The target was an HxlR-type helix-turn-helix domain-containing protein. Its site, approached here by a nanobody, was a patch of helices and neighboring loops.

Target: MDDRWSLHIVRALAFGAARYTAILRAVGSPRDVLAARLRSLTDAGVVRAVPGEGRPAGYELTSKGRDLAQVILVLKKWGDLYGDPDMQRLEIFHDDCGHEFVAELHCRACGRGLVPGSLSTASETEAPGRLDVNL

Starting nanobody: QVQLQESGGGLVQAGGSLRLSCAASGRTSGLFAMAWFRQTPGKEREFVAAINLNDGDTLYADSVKGRLTISRGNAKNTVSLQMNVLKPDDTAVYYCAALDLGLFWYRWYWGQGTQVTVSS

Here is the predicted structure of the unmutated complex.
Amino acid sequence: MDDRWSLHIVRALAFGAARYTAILRAVGSPRDVLAARLRSLTDAGVVRAVPGEGRPAGYELTSKGRDLAQVILVLKKWGDLYGDPDMQRLEIFHDDCGHEFVAELHCRACGRGLVPGSLSTASETEAPGRLDVNL
Amino acid sequence: QVQLQESGGGLVQAGGSLRLSCAASGRTSGLFAMAWFRQTPGKEREFVAAINLNDGDTLYADSVKGRLTISRGNAKNTVSLQMNVLKPDDTAVYYCAALDLGLFWYRWYWGQGTQVTVSS
């Protein structure tokens, strides 16, 4: 199991929590666990503290953290379809249109969705020092 | 699966006390909270009290504040409901519940219930 609290913090910030107490309420972890995870996420560049008087005014996602939030929403789509069928799902609504929000992947360049078999990687040079031995 | 084992129900005079207990077993690693609900015939099941298993924070229905206390037991994933100054209106079937809460997915598990009867 990865650190479930870290993903819950990213979710809480993505849904508008900002002050420490709001994050704590949304995540429901012990205070010392939340504090340690916020430090770890800050060190990883996922969140940053918002300056305040003496103590941080709150926390926010960096660009890295906002991109991670998008990954989590794609994970939700997968989990809704293929996860444990005995689990109920939390519904997310898009405030702009009022419909249920479902994350989908599209190519940034052409706008088309992901099609199986339509992806490739560039070739890589073989690792240095490997000898090619032919029969 | 999570199984809930309730105990401690029974008959008690008004003004008396009872202590309900509930233990969760099985696949409990995802449990976030445990709670008590109650139901009288012909009415909807109503929330009584809940406790966060990670930090011990509690929540109570207004109708029971100051009289009923939820707490975590000594054993992991065990909770109790201390019920004091019982009234005839507290007569109900009391259900233990457990919430398995993931990032975007959840499930409530329910016990079979235990009868509490408060005589006037």
């Amino acid at each position: 199991m990865d650190d479930r609290w870290s993903l819950h913090i990213v979710r809480a910030l993505a849904f508008g929590a900002a002050r420490y107490t709001a994050i704590l309420r949304a995540v429901g972890s012990p205070r010392d666990v939340l504090a340690a995870r916020l430090r770890s996420l800050t060190d990883a560049g996922v969140v940053r503290a918002v300056p305040g008087e003496g103590r941080p005014a709150g926390y926010e996602l960096t660009s890295k953290g906002r991109d991670l939030a998008q990954v989590i929403l794609v994970l939700k789509k997968w989990g809704d379809l293929y996860g444990d069928p005995d689990m109920q799902r939390l519904e997310i609504f898009h405030d702009d249109c009022g419909h249920e929000f479902v994350a989908e992947l599209h190519c940034r360049a052409c706008g088309r969705g992901l099609v199986p078999g339509s992806l490739s990687t560039a070739s890589e040079t073989e690792a240095p020092g490997r000898l090619d031995v032919n029969l | 699966q999570v199984q809930l084992q309730e105990s401690g129900g029974g008959l008690v005079q008004a003004g008396g006390s009872l202590r309900l207990s509930c233990a969760a077993s099985g696949r409990t690693s995802g449990l976030f909270a445990m709670a008590w609900f109650r139901q009288t015939p012909g009415k909807e099941r109503e929330f009584v009290a809940a406790i966060n298993l990670n930090d011990g924070d509690t929540l109570y229905a207004d109708s029971v504040k100051g009289r009923l206390t939820i707490s975590r037991g000594n054993a992991k994933n065990t909770v109790s409901l201390q019920m004091n100054v019982l009234k005839p209106d507290d007569t109900a079937v009391y259900y233990c519940a457990a919430l398995d809460l993931g990032l975007f997915w959840y499930r409530w598990y329910w016990g079979q219930g235990t009868q509490v009867t408060v005589s006037s």

Nothing was measured: the complexes were predicted, and each effect on binding was computed from them. Numbering is sequential along each chain, not by antibody convention. Substituted residues are the binder's, their contact partners are the target's, and "the parent" means the best design at that point.

The first mutant combined p.Gly102Asp and p.Phe104Arg in CDR3. Gly102 had grazed target His8, while Phe104 lay against Arg11, Ile72, Lys76 and Ile92 and paired backbones with Leu90. As a result of the pair, predicted affinity fell. No reliable pose emerged. Arginine plausibly suited that greasy, positively flanked patch poorly, but neither substitution was tested alone.

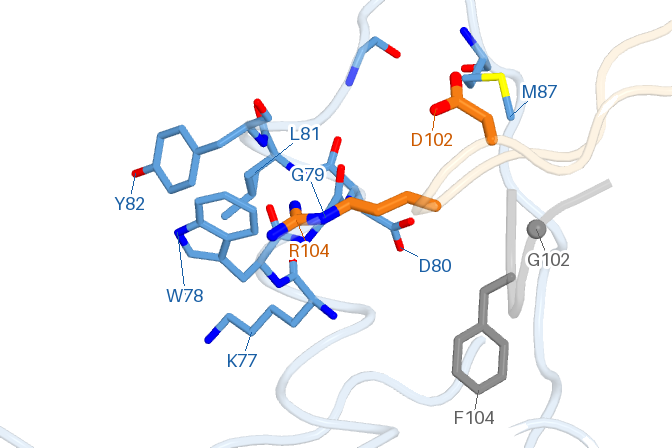
Substitutions p.Gly102Asp and p.Phe104Arg overlaid on the parent's pose near target Asp80 and Met87, with old side chains gray, new ones orange and target residues blue. Here and below, any dashes link polar atoms that lie close in one sampled model; only those that persist from model to model count as bonds in the text.

In CDR2, p.Asp55Asn replaced an aspartate that skimmed the target's Gly28–Pro30 loop. The modelled mutant bound more favorably and became the parent. Asn55 hydrogen-bonded to the backbone of target Ser29, perhaps because its short amide can donate a hydrogen where a carboxylate cannot.

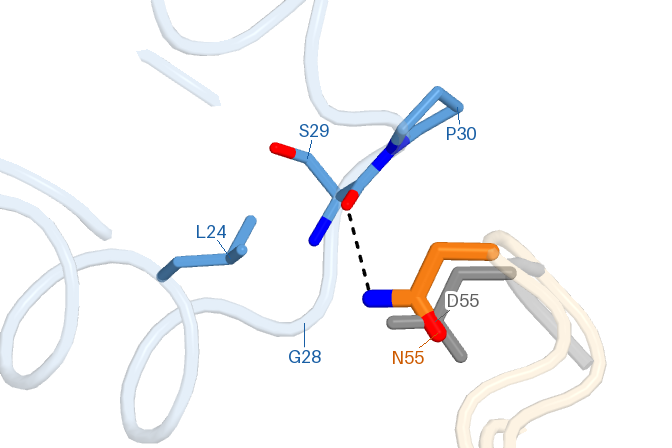
Substitution p.Asp55Asn beside target Gly28, Ser29 and Pro30.

With p.Trp105Thr, CDR3 exchanged a ring that rested on target Lys76, Gly79, Met87 and Arg89 and hydrogen-bonded to Asp80. Predicted engagement was greatly reduced. The mutant had no dependable pose; threonine was probably too small to span that surface.

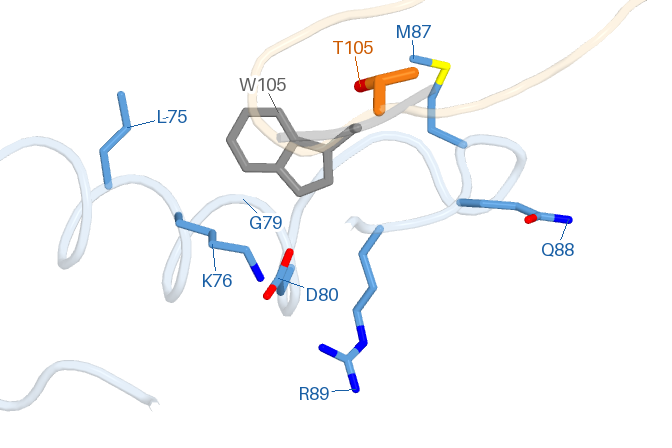
Substitution p.Trp105Thr overlaid on the parent's pose near target Lys76, Asp80 and Met87.

In CDR1, p.Ser29Thr altered a serine that only brushed target Arg4. The prediction was no real gain or loss, so the parent stayed. Threonine was just as peripheral, apparently leaving its extra methyl little to do.

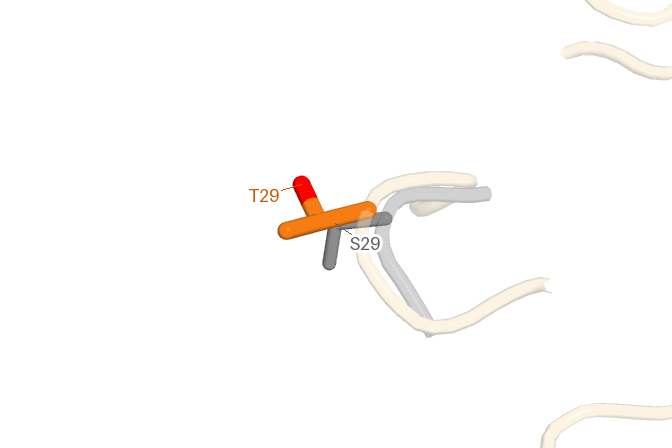
Substitution p.Ser29Thr, with no target residue near enough to draw.

Next came p.Phe32Tyr in CDR1 and p.Asn54Tyr in CDR2. Phe32 had leaned on target Gly28, and Asn54 on Trp5 and Pro30. In silico, affinity improved, and both were carried forward. Tyr32 kept Gly28, Tyr54 met Arg4 and Trp5, and binder Asn55 added a bond to the Gly28 backbone. The new ring at 54 may have offered more packing surface, though the credit could not be divided.

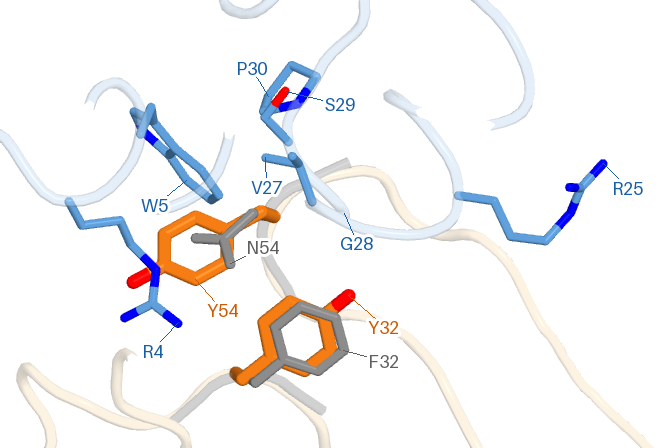
Substitutions p.Phe32Tyr and p.Asn54Tyr near target Arg4, Trp5 and Gly28.

The CDR3 substitution p.Tyr106Trp enlarged a residue that paired backbones with target Gln88 and lay against Gln88 and Leu90. Predicted affinity dropped as a result. The binder took a different pose, with Trp106 against Phe15, Ile72, Lys76, Leu90 and Ile92. Giving up the Gln88 pairing may have been the cost.

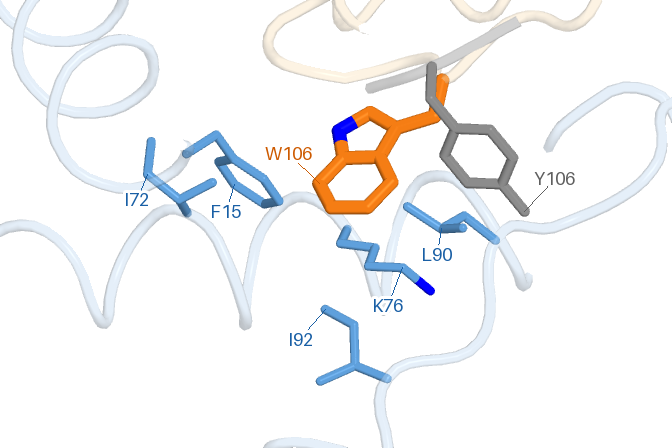
Substitution p.Tyr106Trp near target Phe15, Ile72 and Leu90, with the parent overlaid on the new pose.

Another mutant joined p.Asn52Ser in CDR2 with p.Trp105Tyr. Asn52 had hydrogen-bonded to the target's Gly28 backbone, while Trp105 covered Lys76, Gly79, Met87 and Arg89 and bonded to Asp80. In the model, it bound far less favorably. Tyr105 kept much of that packing and the Asp80 bond, but Ser52 hardly reached Gly28. The shorter side chain at 52 was a suspect, though not isolated.

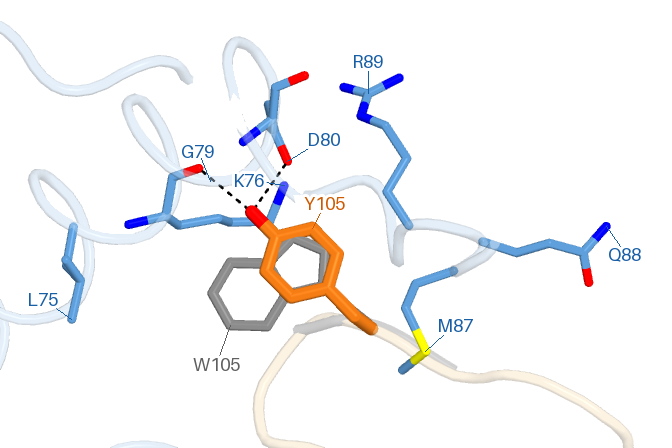
Substitution p.Trp105Tyr among target Lys76, Gly79, Asp80 and Met87.

In CDR3, p.Asp100Glu and p.Leu101Arg came together. Asp100 had grazed target Met87, and the Leu101 backbone had bonded to Arg4. Predicted engagement improved, making this the parent. Glu100 had no consistent partner, while Arg101 lay against His8 and bonded to the Val27 backbone. Binder Arg107 also gained a salt bridge to Asp84, although Trp105 left Lys76 and Gly79. Arginine's reach may have helped, but it was not tested separately.

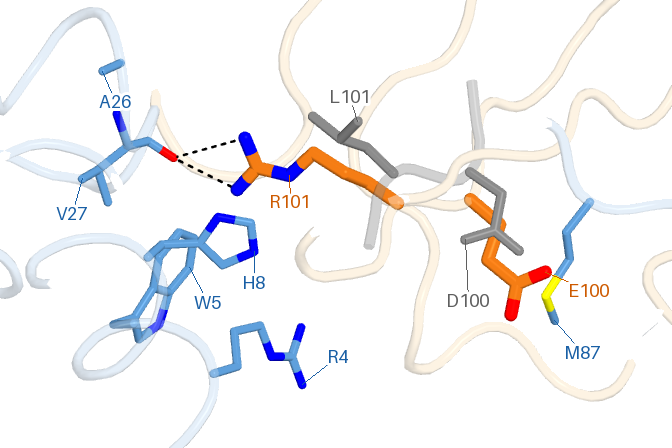
Substitutions p.Asp100Glu and p.Leu101Arg near target His8, Val27 and Met87.

Then came p.Asn55His with p.Gly102Leu. Asn55 had bonded to the backbones of target Gly28 and Ser29, and Gly102 had skimmed His8. This mutant was dropped for weaker predicted binding. His55 merely rested on Gly28, Leu102 only brushed His8 and Met87, and binder Arg107 lost Asp84. The missing polar contacts probably outweighed the packing gained elsewhere.

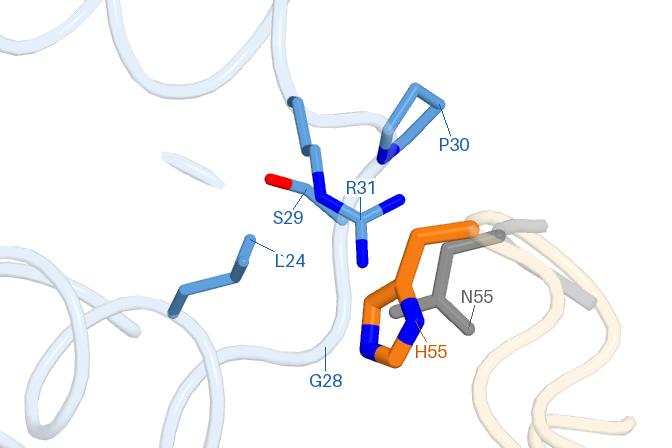
Substitution p.Asn55His beside target Gly28, Ser29 and Pro30.

The pair p.Phe104Tyr and p.Tyr106Phe moved a hydroxyl between rings. Phe104 had sat among target Arg11, Phe15, Ile72, Leu73, Lys76 and Ile92, and Tyr106 on Gln88 and Leu90. Computed affinity declined. Tyr104 lost Leu73, but the other packing and the backbone bonds survived, so the contacts explained little.

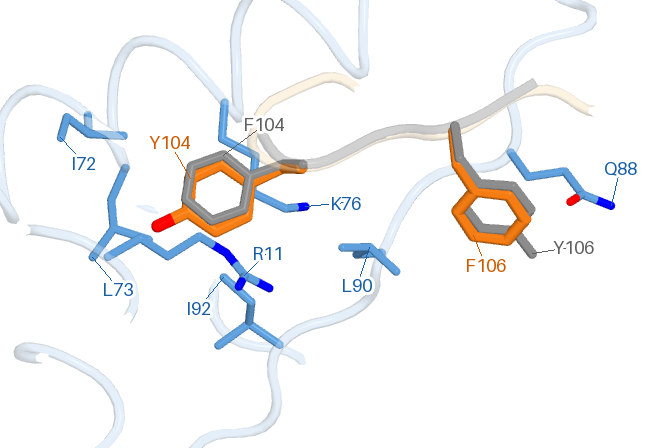
Substitutions p.Phe104Tyr and p.Tyr106Phe near target Ile72, Leu73, Gln88 and Leu90.

In CDR3, p.Leu103Tyr replaced a leucine nestled among target Leu7, His8, Arg11 and Ile72. The result was a large loss of predicted affinity. Tyr103 kept the backbone bond to Arg11 but traded packing against Arg11 and Ile72 for Arg4. The long, flat ring presumably did not fit where the branched side chain had.

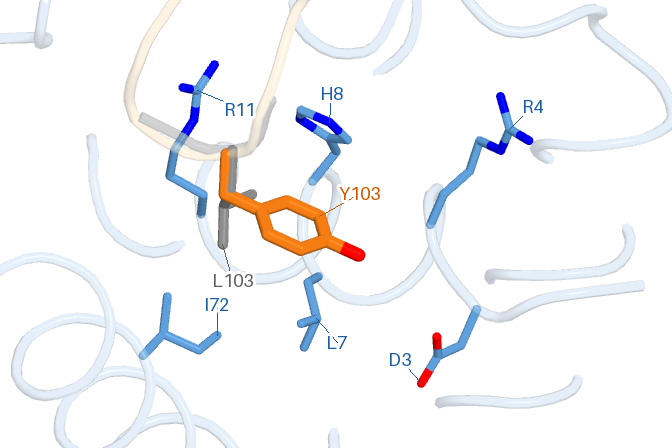
Substitution p.Leu103Tyr near target Arg4, Leu7, His8 and Ile72.

The next mutant carried p.Arg101Ser and p.Trp105Gln. Arg101 had engaged target His8 and Val27, and Trp105 in this parent rested on Met87. The modelled complex was less favorable than the parent's. Ser101 offered only a backbone bond to Arg4, while Gln105 bonded to the Gly79 backbone and touched Met87 and Arg89. Binder Arg107 again lost Asp84. Either smaller side chain could have been responsible.

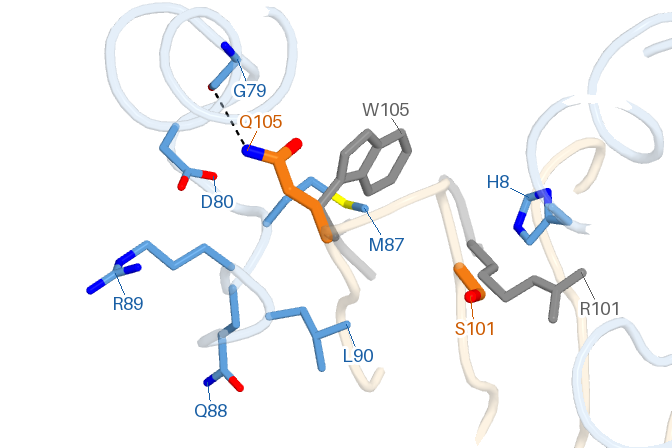
Substitutions p.Arg101Ser and p.Trp105Gln near target His8, Gly79 and Met87.

Elsewhere in CDR3, p.Gly102Met was paired with p.Tyr106Trp. Gly102 had still only grazed target His8, and Tyr106 had held Gln88 and Leu90. Predicted engagement rose, and both were kept. Met102 settled against Met87. This time Trp106 preserved the Gln88 backbone pairing, adding another bond to Gln88 and packing against Arg89. Since tryptophan alone had fared worse earlier, its value probably depended on Met102, the intervening substitutions at 100 and 101, or both.

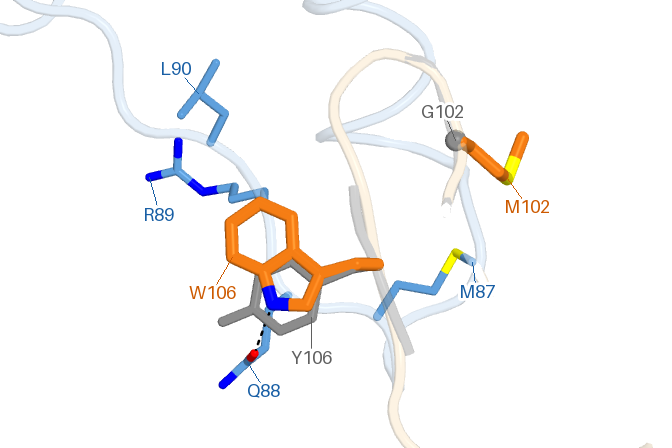
Substitutions p.Gly102Met and p.Tyr106Trp along target Met87 to Leu90.

In CDR2, p.Asn52Ser and p.Asn55Glu replaced asparagines that bonded to the target backbone, Asn52 at Gly28 and Asn55 at Gly28 and Ser29. The mutant was dropped, with far weaker predicted binding. Ser52 again scarcely reached Gly28, and Glu55 shifted to Pro30 and the Arg31 backbone. Losing the amides' grip on this loop was the likely cause.

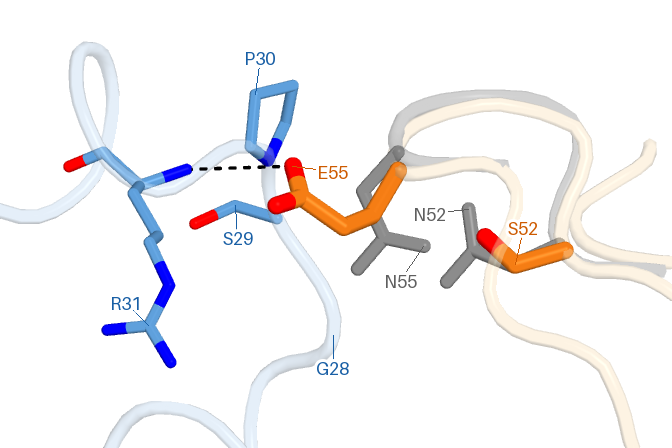
Substitutions p.Asn52Ser and p.Asn55Glu beside target Gly28 to Arg31.

With p.Tyr32Leu and p.Arg101His, the residues exchanged were a tyrosine lying on target Gly28 and an arginine engaging His8 and Val27. In silico, affinity fell below the parent's. Leu32 and His101 barely reached Gly28 and His8, respectively, and binder Leu103 lost Ile72. Both replacements may have been too short.

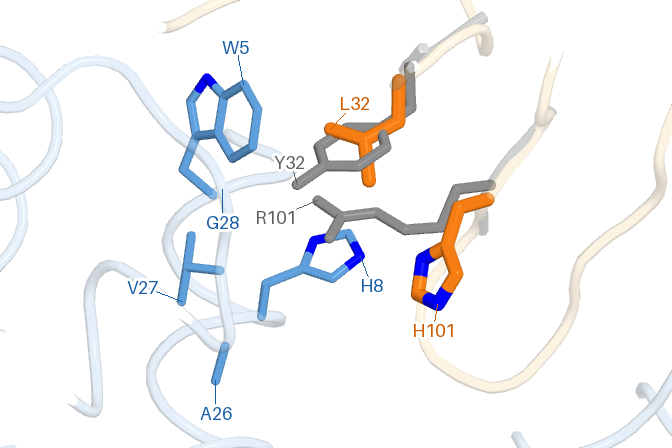
Substitutions p.Tyr32Leu and p.Arg101His near target His8, Val27 and Gly28.

The best design overall thus carried p.Phe32Tyr, p.Asn54Tyr, p.Asp55Asn, p.Asp100Glu, p.Leu101Arg, p.Gly102Met and p.Tyr106Trp. It was predicted to bind far better than the start, with moderate confidence in its interface.

Best design: QVQLQESGGGLVQAGGSLRLSCAASGRTSGLYAMAWFRQTPGKEREFVAAINLYNGDTLYADSVKGRLTISRGNAKNTVSLQMNVLKPDDTAVYYCAALERMLFWWRWYWGQGTQVTVSS

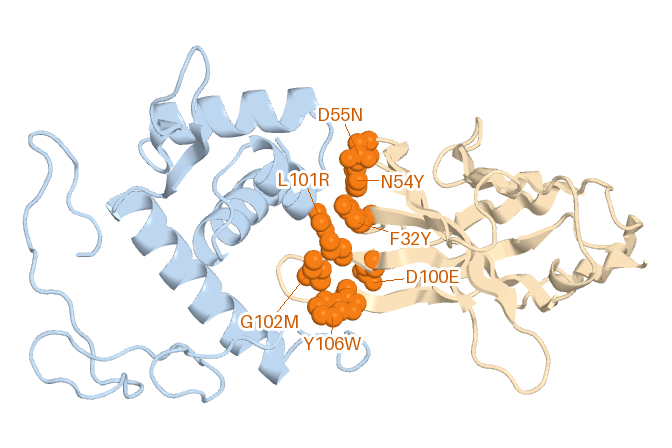
The whole final complex, with the target pale blue, the binder pale orange and side chains differing from the start as orange spheres.

The predictions favored an interface carried by CDR3: a branched leucine at 103 against target Leu7 and Ile72, phenylalanine at 104 near Ile72 and Leu90, and tryptophan at 105 across Lys76 to Met87. An aromatic at 106 did best when its backbone stayed paired with Gln88, while Arg107 met the acidic Asp84 and Asp86. In CDR2, they favored asparagines at 52 and 55 bonding to the target's Gly28–Ser29 backbone. Tyrosines at 32 and 54, Glu100, Arg101 and Met102 were favored only as parts of pairs.

The clearest things to avoid were tyrosine at 103 and a small residue at 105. Serine at 52, an acid at 55, shorter residues at 101 and charge at 104 also looked unfavorable, although most of that evidence came from double mutants.